# Tuning a minibinder against a bacterial DUF2087 protein

A surface that mixes hydrocarbon with charge poses a chemical problem: covering its nonpolar patches also strips water from the polar groups beside them. This site on a bacterial DUF2087 domain-containing protein is such a surface.

Target sequence: MVENFFKEGKLLVIPKKNAKKVQVFQRVANQFEFGKEYTEKEVNQRLREIYEDYALLRRYLVDYQYLERDKFGKIYQKCEQHTKII

Starting minibinder: SEEERALAFEFLVAQMVFLDYAKGRDGYRPNNLQGKQQARAKAEAALARLARVLSPEERERARARFQRIMNSPRGAKAREDADGKPSSVLGQ

All structures and binding outcomes here are computed rather than measured. Each step makes substitutions in the template, the best binder so far. Initially, binder helix 1 lies across target Asn18, Val22 and Tyr64, the following loop meets target Asp63, and helix 3 reaches target Gln65 and Glu80.

## Step 1: p.Gly91Asn

The p.Gly91Asn form is predicted to perform on a par with the template, which stays. Neither residue makes lasting target contact from this loop.

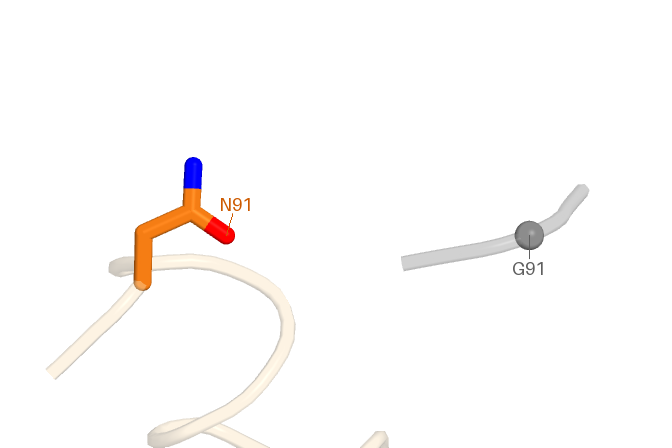
Close-up of p.Gly91Asn, old side chain gray and new orange, with no target residue (blue elsewhere) near enough to draw. In every panel, a dashed line is a polar contact in that particular model; only those that persist from model to model count as bonds in the text.

## Step 2: p.Val17Ile, p.Tyr28Phe, p.Arg65Pro

Together, these substitutions weaken predicted binding. Ile17 and Phe28 meet target Asn18 much as before, but Pro65 trades arginine's hydrogen bonds with target Tyr64 and Gln65 for contact with Gln81. Proline, which also disrupts helices, is the likeliest cause.

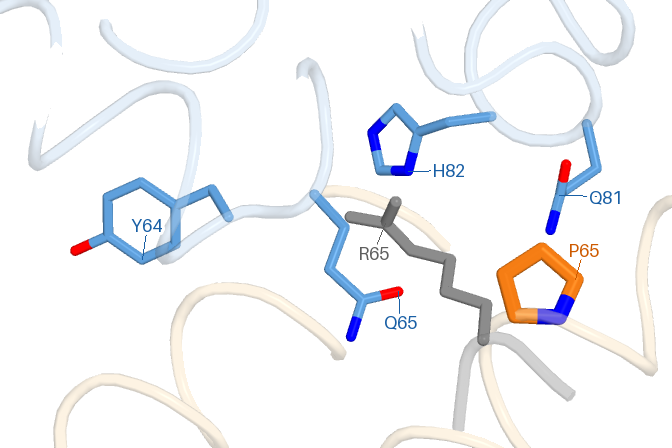
p.Arg65Pro beside target Tyr64, Gln65, Gln81 and His82.

## Step 3: p.Val13Ala

p.Val13Ala leaves the binder's modelled hold looser. Alanine still touches target Asn18, but its smaller side chain probably fills the space less well, and nearby binder Phe9 exchanges target Ala19 for Gln23.

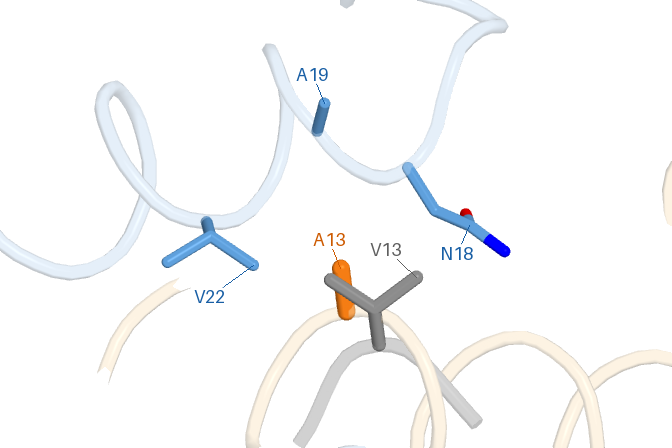
p.Val13Ala beside target Asn18, Ala19 and Val22.

## Step 4: p.Asp20Leu, p.Arg65Lys, p.Ile69Met

When you put these into the binder, predicted affinity falls. Leu20 cannot keep aspartate's hydrogen bonds to target Asn18 and Tyr64 or its salt bridge to Lys21. The pose shifts, and Lys65 and Met69 leave target Gln65 for the region around Gln81. Any of these losses could matter.

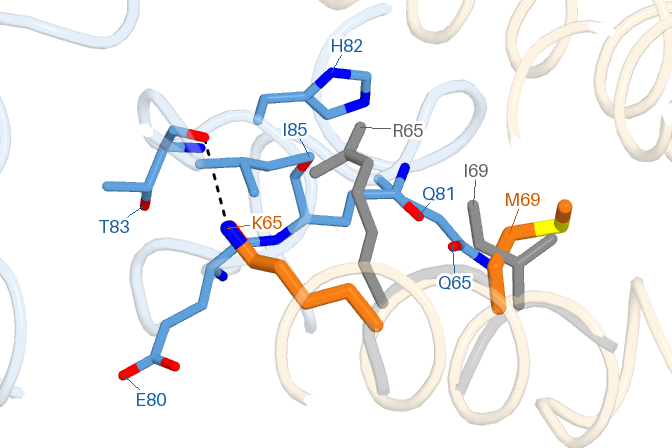
p.Arg65Lys and p.Ile69Met near target Gln65, Glu80 and Gln81.

## Step 5: p.Lys23Leu

For p.Lys23Leu, predicted binding is higher, and this variant becomes the template. The loop residue gives up its salt bridge to target Asp63 but still rests against it, while binder Val13 gains target Ala19 and Val22. An exposed salt bridge often barely repays the cost of shedding water, and leucine may let helix 1 settle more closely.

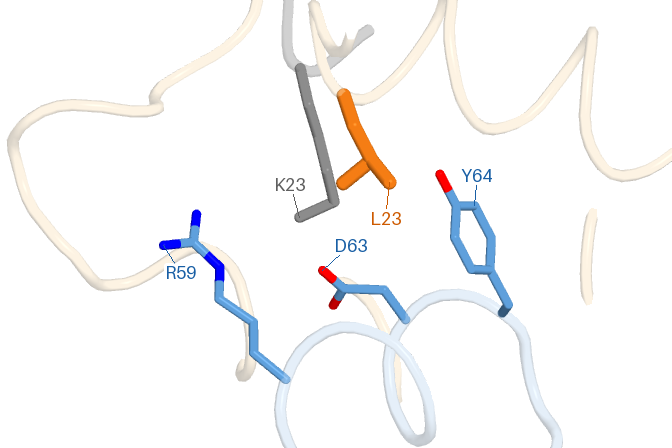
p.Lys23Leu beside target Arg59, Asp63 and Tyr64.

## Step 6: p.Glu58Gln, p.Lys85Tyr, p.Gly91Asn

If these are made, the binder is expected to bind about equally well, and the template stays. Position 58 only grazes the target, at Lys84 before and His82 after, and both loop substitutions lack steady contact.

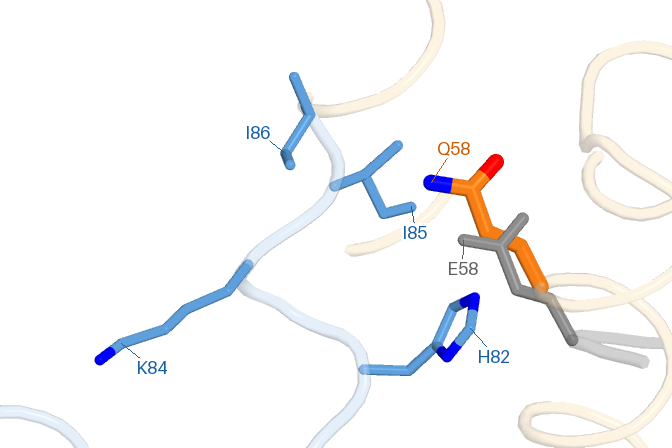
p.Glu58Gln near target His82 and Lys84.

## Step 7: p.Met16Leu, p.Val17Tyr, p.Asp81Lys

This form is predicted to perform far worse than the template, and no reliable pose emerges. Binder Met16 had nestled among target Asn18, Lys21, Val22, Tyr64 and Tyr66. Branched leucine may fit there poorly, or bulky Tyr17 may crowd target Asn18. Binder Asp81 had no lasting contact to lose.

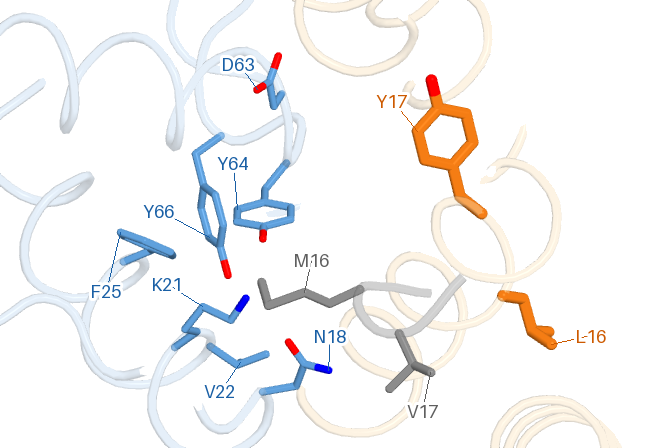
p.Met16Leu and p.Val17Tyr overlaid on the earlier pose, near target Asn18, Val22 and Tyr64.

## Step 8: p.Val13His, p.Arg61Glu, p.Ile69His

This combination weakens predicted binding. The pose shifts, His13 loses target Val22, and Glu61 forfeits the salt bridge to target Glu80, which it may repel. A new hydrogen bond from His69 to target Gln65 apparently does not compensate.

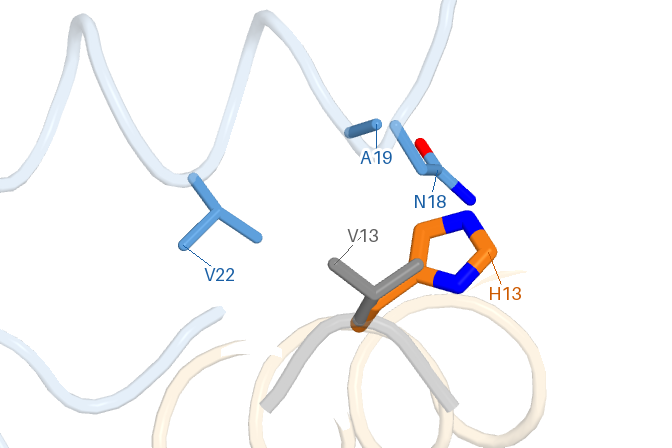
p.Val13His beside target Asn18, Ala19 and Val22.

## Step 9: p.Leu23Lys, p.Arg61Ser, p.Arg74Glu

These substitutions leave the modelled hold looser. Lys23 restores the salt bridge to target Asp63, Ser61 loses the one to target Glu80, and position 74 stays unengaged. The result fits step 5, although the change at 61 may also contribute.

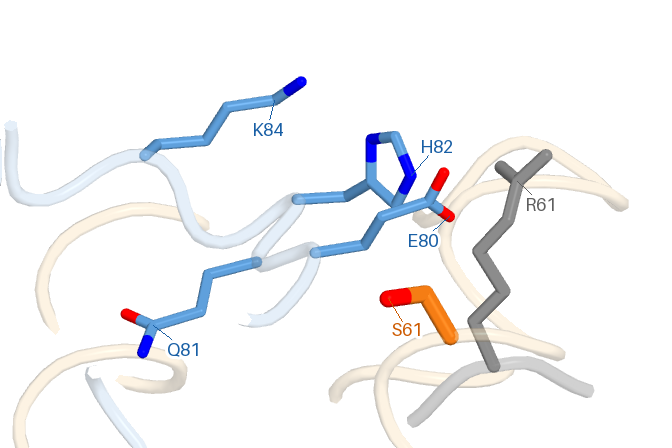
p.Arg61Ser near target Glu80 and Gln81.

## Step 10: p.Met16Gln, p.Leu19Asn, p.Arg61Trp

When you introduce these, predicted affinity falls. Gln16 hydrogen-bonds to target Asn18 and Tyr66 but releases Lys21 and Val22. Asn19 swaps packing against target Tyr64 for a hydrogen bond to the Asp63 backbone. Trp61 leaves target Glu80 for Gln81, His82 and Ile85. The new contacts seem not to repay the lost packing and salt bridge.

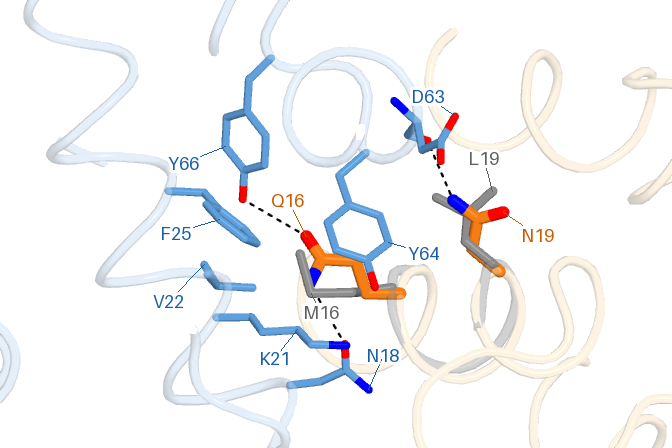
p.Met16Gln and p.Leu19Asn among target Asn18, Asp63, Tyr64 and Tyr66.

## Step 11: p.Phe9Leu, p.Arg25Trp, p.Ala78Tyr

For this set, predicted binding is far lower, with no trustworthy pose. Binder Arg25 had lain against target Tyr60 and paired with Asp63, a charge pairing tryptophan cannot make. Replacing Phe9, which covered target Ala19, Val22 and Gln23, may also hurt. Binder Ala78 had no steady contact.

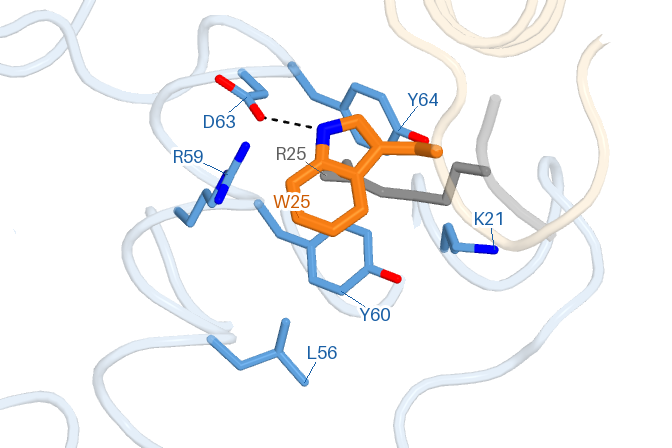
p.Arg25Trp near target Arg59, Tyr60 and Asp63.

## Step 12: p.Arg74Leu

If p.Arg74Leu is made, the binder is expected to bind about equally well, and the template stands. Arginine had no steady partner in this loop position, and leucine merely brushes target Asp63.

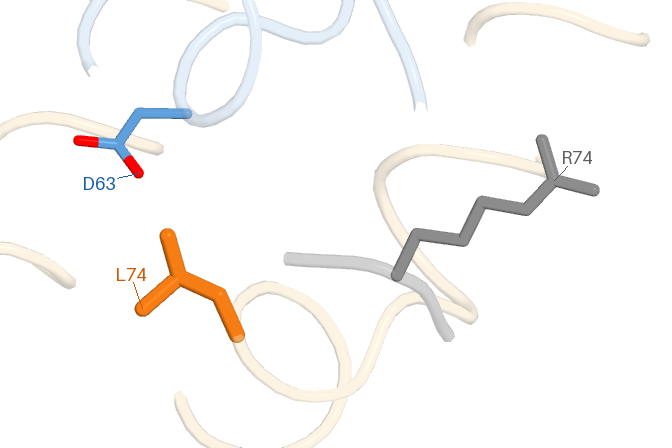
p.Arg74Leu near target Asp63.

## Step 13: p.Leu12Ala, p.Met16Arg, p.Arg61Ala

This form is predicted to perform far worse than the template and cannot be placed with confidence. Ala12 shortens a side chain that covered target Val22, Arg16 brings charge to a largely nonpolar niche beside target Lys21, and Ala61 cannot pair with target Glu80. Each is a plausible cost.

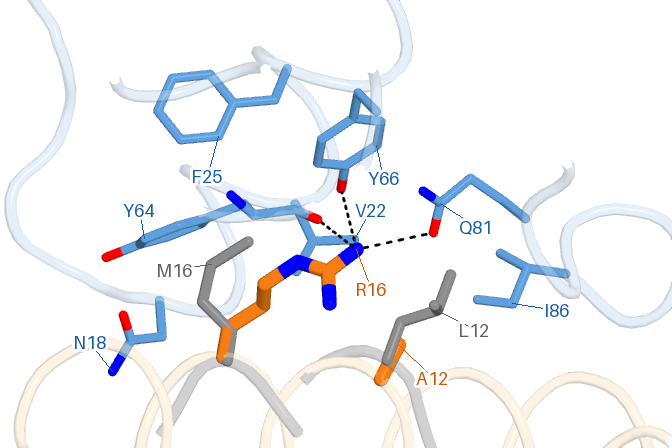
p.Met16Arg and p.Leu12Ala near target Val22, Phe25 and Tyr64.

## Step 14: p.Ser87Pro

The loop substitution p.Ser87Pro leaves predicted binding about as it is and is not kept. Neither residue engages the target. The pose shifts, bringing binder Arg5 and Ala8 onto target Ile85 and Ile86 without evident benefit.

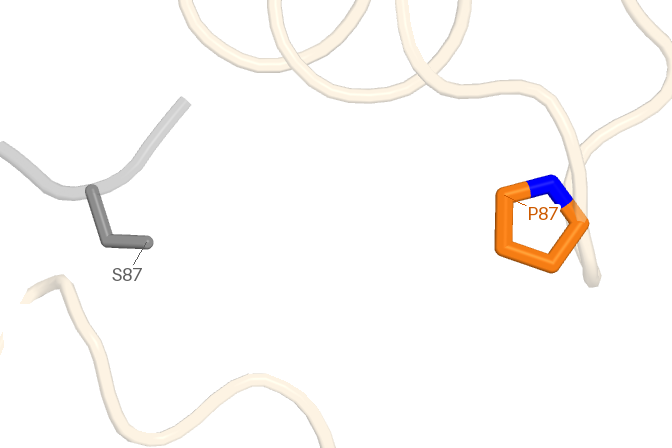
p.Ser87Pro, with no target residue near enough to draw.

## Step 15: p.Arg68Asn

p.Arg68Asn leaves the modelled hold much as it was, and the template stays. Both side chains only skim target Gln65 from helix 3, so little seems to be at stake.

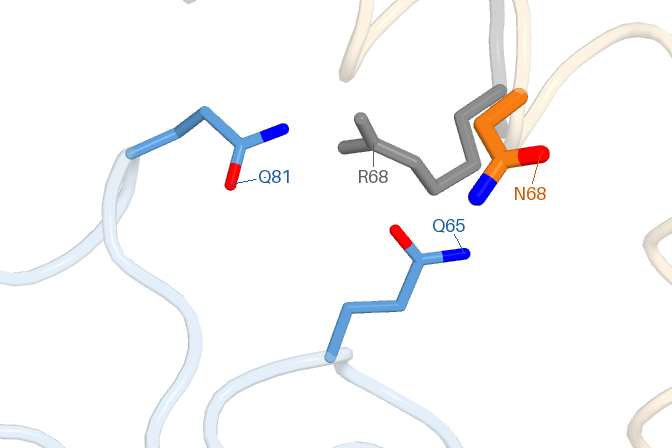
p.Arg68Asn near target Gln65 and Gln81.

## Step 16: p.Phe9Ile, p.Ala62Lys, p.Gly91Asn

When you put these into the binder, predicted affinity rises, and all three enter the template. Ile9 exchanges target Val22 for Ile85, and Lys62 reaches target His82, which alanine did not. In the shifted pose, binder Arg5 hydrogen-bonds to target Gln23 and the Ile85 backbone, and binder Met16 trades target Tyr66 for Phe25. Since p.Gly91Asn alone was neutral, the gain probably comes from position 9, position 62 or both.

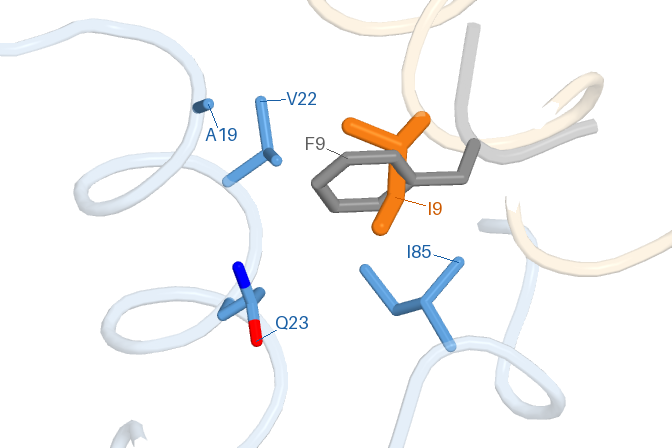
p.Phe9Ile beside target Ala19, Val22, Gln23 and Ile85.

## Step 17: p.Leu19His

For p.Leu19His, predicted binding is far lower. Histidine lies against target Tyr64 as leucine did, so that contact alone does not explain the drop. The pose shifts, perhaps because a polar ring suits this spot poorly.

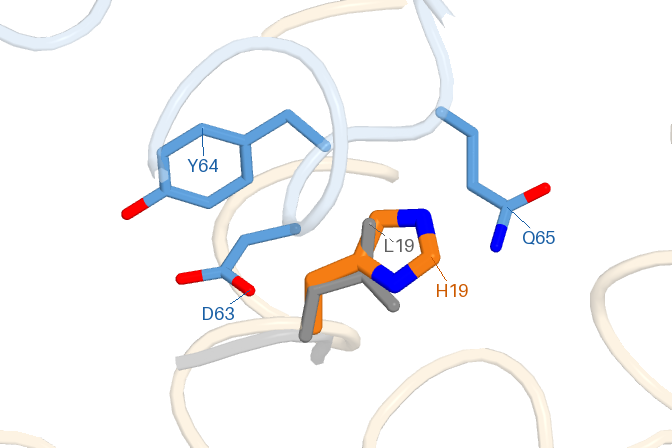
p.Leu19His beside target Asp63, Tyr64 and Gln65.

## The resulting design

The best design comes from step 16 and carries p.Phe9Ile, p.Lys23Leu, p.Ala62Lys and p.Gly91Asn. It is predicted to bind far better than the start, with a confidently modelled interface.

Final sequence: SEEERALAIEFLVAQMVFLDYALGRDGYRPNNLQGKQQARAKAEAALARLARVLSPEERERKRARFQRIMNSPRGAKAREDADGKPSSVLNQ

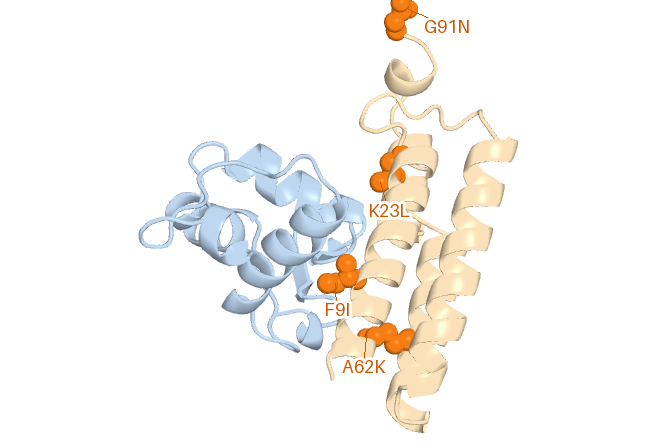
The final complex, target pale blue and binder pale orange, with substituted side chains as orange spheres.

## What this target wants

The predictions favor a nonpolar face on binder helix 1. Ile9, Leu12, Val13 and Met16 cover the target helix around Ala19 and Val22, while Leu19 rests on target Tyr64. Single substitutions support valine over alanine at 13, leucine over histidine at 19, and leucine over lysine at loop position 23.

Around that face, the favored design pairs binder Asp20 with target Tyr64, Arg25 with target Asp63, Arg61 with target Glu80, and Lys62 with target His82. Binder Glu4 and Arg5 add polar links to the target's tail. None of these positions was tested alone.

The models argue against shrinking the nonpolar face or making it polar and, less certainly, against replacing Met16, Arg25, Arg61 or Arg65. The changes tried singly at peripheral binder positions 68, 74, 87 and 91 make little predicted difference.